# Mutating a minibinder against very short patch repair endonuclease

Target, very short patch repair endonuclease: MTDVHTKETRSFNMSRIRSKDTKPELVVRKFLFSEGFRYRLHDKKLPGKPDIVLPKYKTVIFVHGCFWHGHDGCRYYVVPKTRTDWWLNKINTNKLKDTQAEKKLLESGWHVLNVWECGLKSQVTDRTLSSLMAAIISEKNE

Starting binder: QEEEEDEENTVELSEKEFLDQVNHFRQMKDDDDVVKIERDGDRVVRISLFGGVIIFRWNGKVWIARALPQ

All structures and changes in binding described here are computed predictions, not measurements.

## Step 1: p.Glu17Tyr/p.Phe50Tyr

The binder's Glu17, in helix 2, grazes target Thr82 and Arg83. Its loop residue Phe50 rests against target Pro24, Glu25, Val63, His64, Gly65 and Glu117. Can this variant out-bind the starting design?

Result: No, it is predicted to fall far short, and the start remains the running best. No reliable binding arrangement emerges, so contacts cannot show which mutation is responsible.

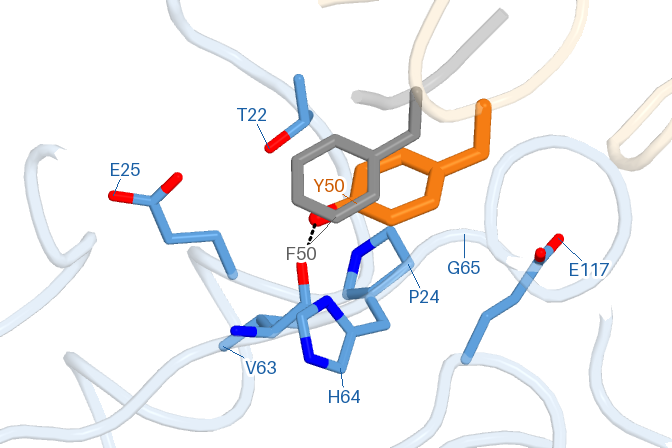
Binder p.Phe50Tyr (old side chain gray, new orange) near target Pro24, Val63 and Glu117 (blue). These views use one predicted model apiece and draw its polar contacts as dashes; the text goes by what most predictions agree on, which may be fewer bonds.

## Step 2: p.Gln21His/p.Ala65Leu

Binder Gln21, in helix 2, hydrogen-bonds to the target's Trp87 and Thr82 backbone. Binder Ala65, in strand 5, makes no lasting contact. Are these mutations likely to make the binder stickier?

Result: Yes, it is predicted to be stickier, and both carry forward. His21 keeps those bonds while nestling against target Pro80, Thr82, Arg83 and Trp87, and Leu65 reaches target Trp86 and Trp87. Either may help by burying more surface.

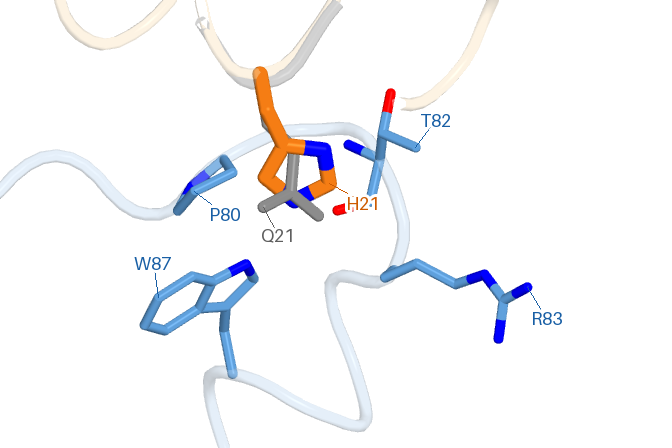
Binder p.Gln21His with target Pro80, Thr82, Arg83 and Trp87.

## Step 3: p.Asp33Ala/p.Phe50Tyr

In the binder's loops, Asp33 has no stable partner, while Phe50 occupies the target patch around Val63. Suppose both mutations are introduced. What happens to binding?

Result: It is predicted to improve, and both carry forward. Ala33 takes over target Tyr76 from binder Met28 and Asp30, and Met28 now meets target Phe67. Tyr50 adds a hydrogen bond to the target's Val63 backbone. A methyl group plausibly suits the Tyr76 ring better than a carboxylate, though neither mutation is isolated. Tyrosine fits at position 50 here, casting suspicion on p.Glu17Tyr in step 1.

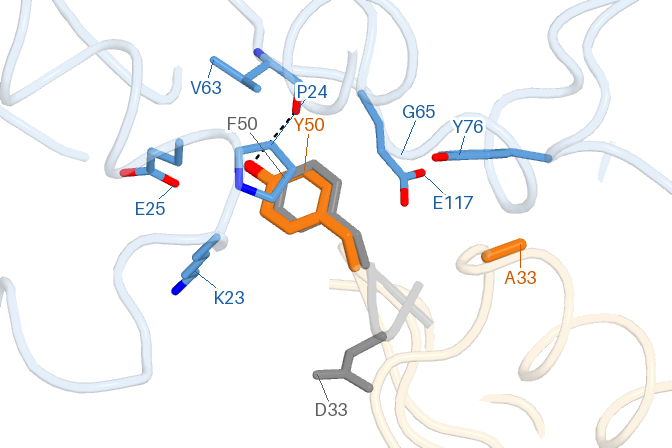
Binder p.Asp33Ala/p.Phe50Tyr with target Pro24, Val63, Tyr76 and Glu117.

## Step 4: p.Asp32Gly/p.Asn59Asp

Binder loop residue Asp32 hydrogen-bonds through its backbone to target Lys121. Asn59, in another binder loop, has no regular contact. Claim: this variant and the running best bind about equally. True or false?

Result: True, as modelled, so neither mutation is kept. Gly32 retains the bond, which needs no side chain, and Asp59 remains unengaged.

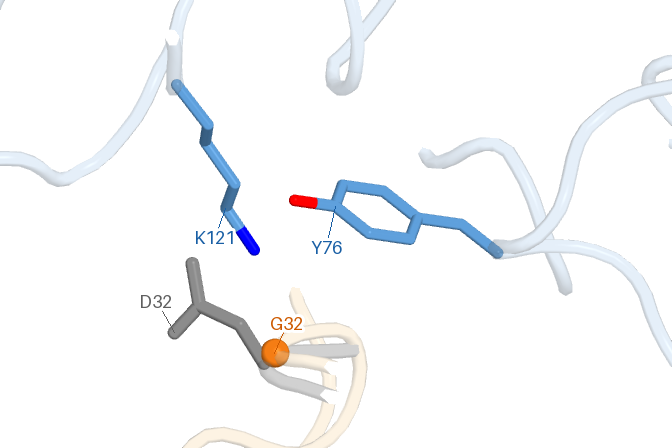
Binder p.Asp32Gly with target Tyr76 and Lys121.

## Step 5: p.Val11Ile/p.Val44Lys

Binder Val11, in strand 1, leans on target Trp86, while binder Val44, in strand 3, has no steady partner. Can this variant out-bind the running best?

Result: No, a tie is predicted, and the running best stands. Ile11 also reaches target Arg83, as does binder Glu17, but the extra packing apparently adds little. Lys44 finds no partner.

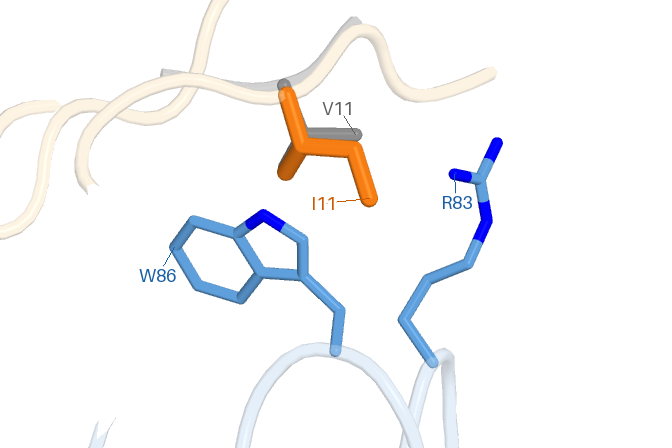
Binder p.Val11Ile with target Arg83 and Trp86.

## Step 6: p.Glu8His/p.Leu68Phe

Binder Glu8, in helix 1, bonds through its backbone to target Lys90. Binder Leu68, in strand 5, brushes target Trp68. Is this pair likely to make the binder stickier?

Result: No, predicted binding is about unchanged, and neither is kept. His8 loses the bond and only skims target Trp86, while Phe68 still just brushes Trp68. Both positions seem peripheral.

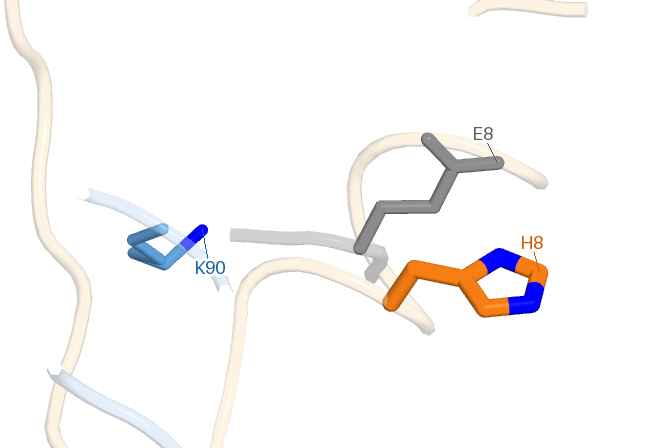
Binder p.Glu8His with target Lys90.

## Step 7: p.Asp20Lys/p.Tyr50Phe

Binder Asp20, in helix 2, hydrogen-bonds to target Thr82, and binder Tyr50 to the target's Val63 backbone. Suppose both are mutated. What happens to binding?

Result: Little change is predicted, so the running best stays. Both bonds disappear, but Phe50 covers the same patch. The ring's packing probably matters more than either bond.

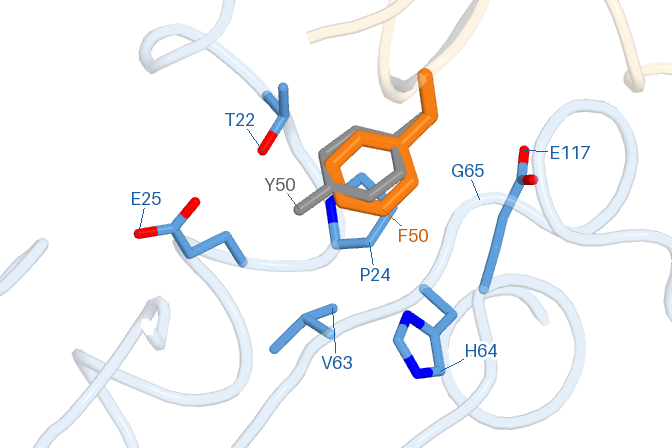
Binder p.Tyr50Phe near target Pro24, Val63 and Glu117, with the old binder overlaid on the new pose.

## Step 8: p.Val11Ala/p.Ile54Lys

Binder Val11 touches target Trp86, and binder Ile54, in strand 4, lies against target Trp68 and Trp87. Claim: this variant and the running best bind about equally. True or false?

Result: False; it is predicted to bind far worse and is dropped. The binder cannot be placed with confidence. Forcing a charge against two tryptophans is a plausible cause, although shrinking Val11 may contribute.

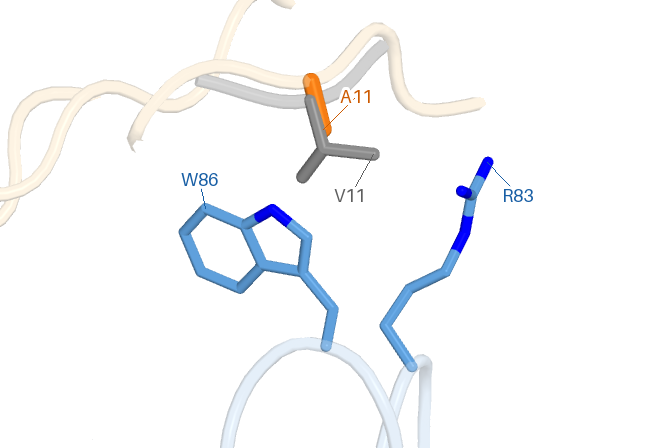
Binder p.Val11Ala near target Arg83 and Trp86, with the variant overlaid on the earlier design's pose.

## Step 9: p.Ala33Gly/p.Tyr50Phe

Binder Ala33 sits against target Tyr76, and binder Tyr50 covers the target's Val63 patch. Can this variant out-bind the running best?

Result: No, it is predicted to fall short and is discarded. Gly33 leaves Tyr76, and Phe50 contacts only target Glu117 and Lys121. Binder Met28 and Asp32 also lose their partners. Since phenylalanine is tolerated in step 7, the likelier cause is glycine, which removes a methyl group and may loosen the loop.

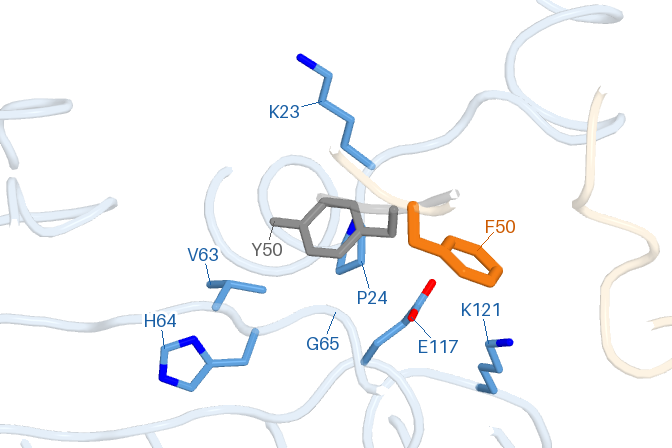
Binder p.Tyr50Phe with target Val63, Glu117 and Lys121.

## Step 10: p.Thr10Ser/p.Leu49Met

Binder Thr10, in strand 1, grazes target Trp86, and binder Leu49, in strand 3, meets target Phe67. Are these mutations likely to make the binder stickier?

Result: No, modelled binding is about the same, and neither is kept. Ser10 stays marginal. Met49 adds contact with target Trp68, but seems simply to fill leucine's hydrophobic role.

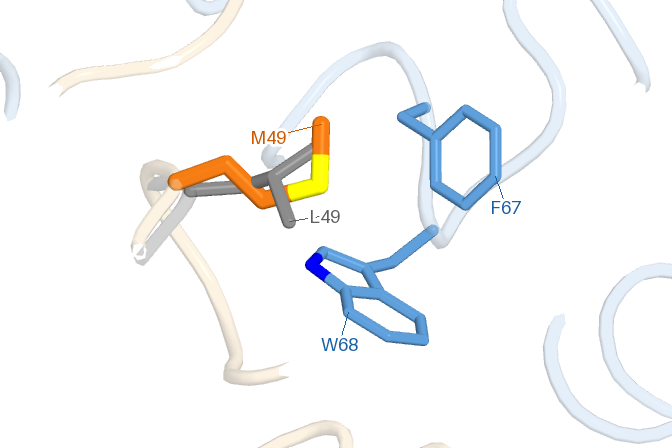
Binder p.Leu49Met with target Phe67 and Trp68.

## Step 11: p.Leu49Tyr/p.Gly51Met

Binder Leu49 contacts target Phe67, while binder loop residue Gly51 lightly touches target Trp68. Suppose both are mutated. What happens to binding?

Result: It is predicted to weaken greatly, so the running best stands. Tyr49 bonds to the target's Tyr76 backbone, Met51 enters the Val63 patch, and the binder settles differently. Binder Ala33 loses its packing, and Asp32 and Tyr50 their hydrogen bonds. The new contacts probably come at the expense of the overall fit.

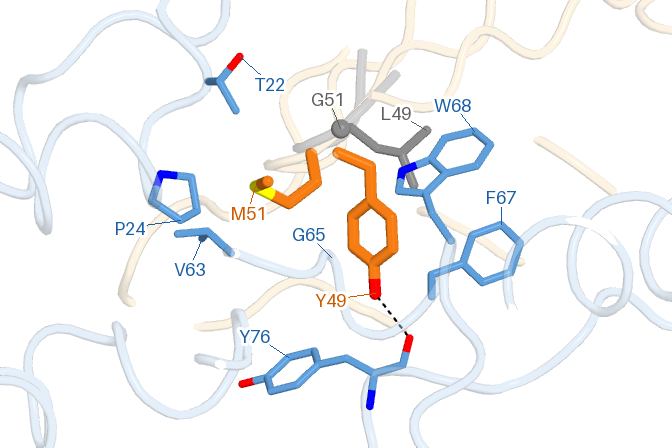
Binder p.Leu49Tyr/p.Gly51Met with target Val63, Phe67, Trp68 and Tyr76.

## Step 12: p.Val11Phe/p.Ala67Glu

Binder Val11 touches target Trp86, and binder Ala67, in strand 5, tucks against target Trp68, Trp86 and Trp87. Claim: this variant and the running best bind about equally. True or false?

Result: False; predicted binding is worse, and neither is kept. Phe11 adds target Arg83. Glu67 forms a salt bridge with target Lys90 but abandons Trp86 and Trp87, while binder Glu8 and Pro69 lose contacts. The charge pair probably cannot repay the lost nonpolar packing.

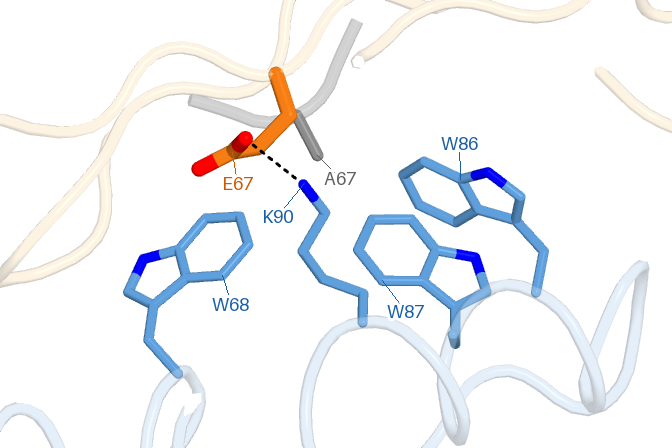
Binder p.Ala67Glu with target Trp68, Trp86, Trp87 and Lys90.

## Step 13: p.Leu49Phe/p.Gly51Asp

Binder Leu49 rests on target Phe67, and binder Gly51 skims target Trp68. Can this variant out-bind the running best?

Result: No, it ties in the prediction and is not adopted. Both new residues press against Trp68, and Asp51 bonds to the target's Gly65 backbone. Binder Tyr50 loses target His64, so gains and losses may cancel.

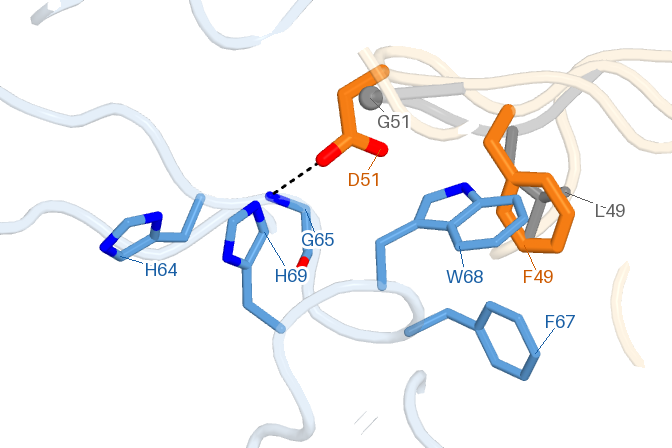
Binder p.Leu49Phe/p.Gly51Asp with target His64, Gly65, Phe67 and Trp68.

## Step 14: p.Asp32Tyr/p.Gly51Phe

The binder's Asp32 backbone bonds to target Lys121, and its Gly51 lies just within reach of target Trp68. Is this pair likely to make the binder stickier?

Result: No, it is predicted to be less sticky, and both are dropped. Tyr32 keeps the bond and adds target Lys20. Phe51 bonds through its backbone to Trp68 and occupies the Val63 patch, where binder Tyr50 loses target Val63 and His64. The neighboring rings appear to compete.

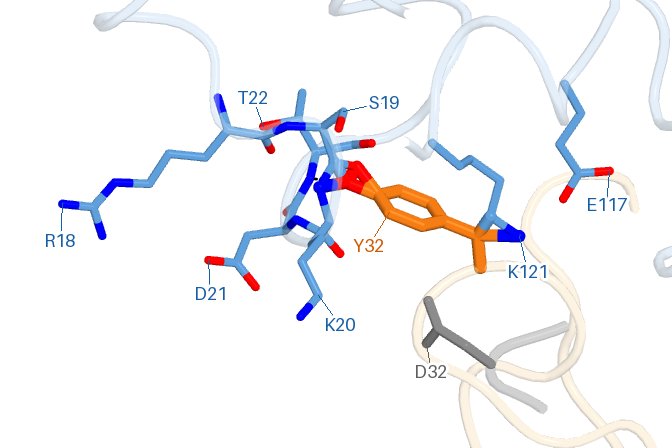
Binder p.Asp32Tyr near target Lys20 and Lys121, with the old binder overlaid on the new pose.

## Step 15: p.Val11Met/p.Gly51Trp

Binder Val11 leans on target Trp86, and binder Gly51 brushes target Trp68. Suppose both are enlarged in this way. What happens to binding?

Result: It is expected to weaken, leaving the running best in place. Met11 adds target Arg83 and Trp87. Trp51 bonds to the target's Trp68 and Val63 backbone, while binder Tyr50 again loses Val63 and His64. Bulk at position 51 probably crowds Tyr50 aside.

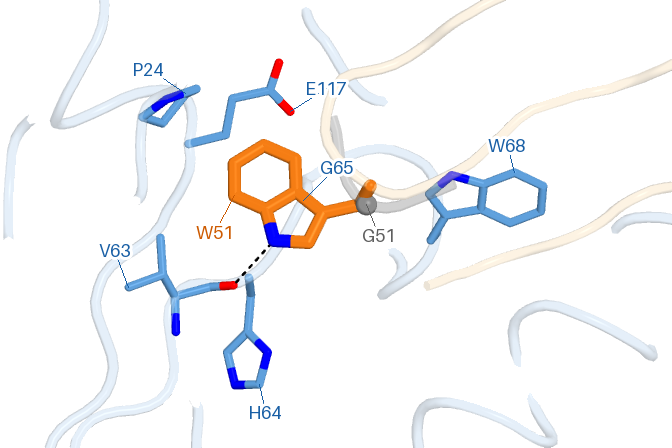
Binder p.Gly51Trp with target Val63, His64, Gly65 and Trp68.

## Step 16: p.Thr10Phe/p.Ile54Met

Binder Thr10 skims target Trp86, and binder Ile54 sits against target Trp68 and Trp87. Claim: this variant and the running best bind about equally. True or false?

Result: False; it is predicted to bind far worse and is dropped. Both positions keep their partners, yet the binder moves, and its Glu8, Asp20 and Tyr50 lose hydrogen bonds. Local contacts do not explain this, though isoleucine's branched shape may help seat the binder.

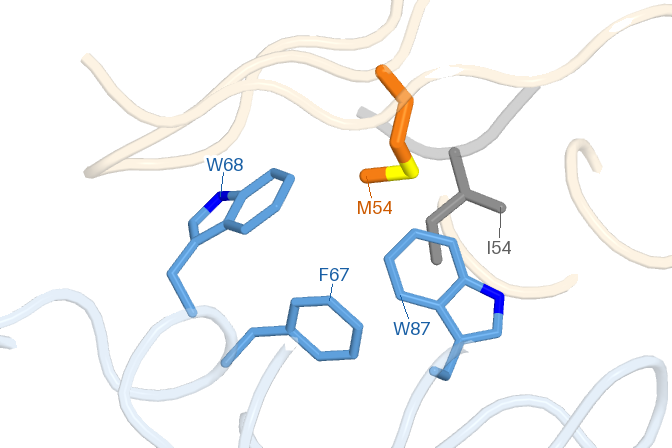
Binder p.Ile54Met with target Phe67, Trp68 and Trp87.

## The final design

The overall best carries p.Gln21His/p.Asp33Ala/p.Phe50Tyr/p.Ala65Leu. It is predicted to bind far better than the start, with a confidently modelled interface.

Final binder: QEEEEDEENTVELSEKEFLDHVNHFRQMKDDDAVVKIERDGDRVVRISLYGGVIIFRWNGKVWILRALPQ

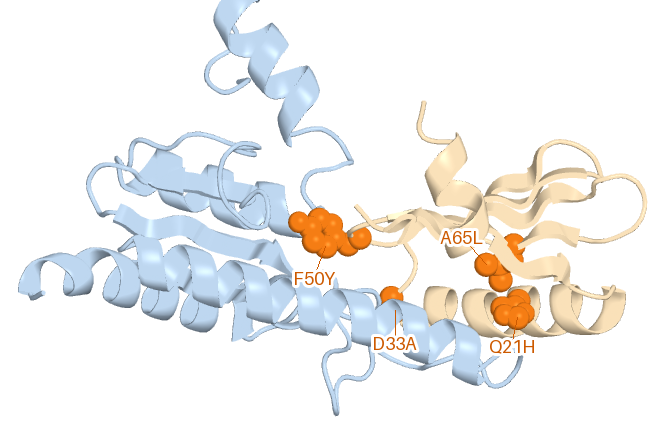
The whole final complex, with the target pale blue, the binder pale orange and side chains that differ from the start as orange spheres.

## What this target wants from a binder

The predictions favor well-fitted nonpolar side chains against the target's aromatic residues. Binder Ile54, Leu65 and a small Ala67 cover the cluster of target Trp68, Trp86 and Trp87. Binder Phe25, Met28 and Leu49 meet target Phe67, and binder Ala33 meets target Tyr76. Binder positions 11 and 49 accept several hydrophobic alternatives.

They also favor a residue such as histidine at binder position 21, which both packs and hydrogen-bonds at target Thr82 and Trp87. Binder position 50 suits an aromatic ring on the target's Val63 patch, with the hydroxyl apparently optional.

Because mutations come in pairs, the cautions are inferences: avoid charge at binder positions 54 and 67, glycine at 33 and bulk at 51, and be wary of tyrosine at 17 or even methionine at 54. Extra contacts bring no predicted benefit when they displace well-seated ones.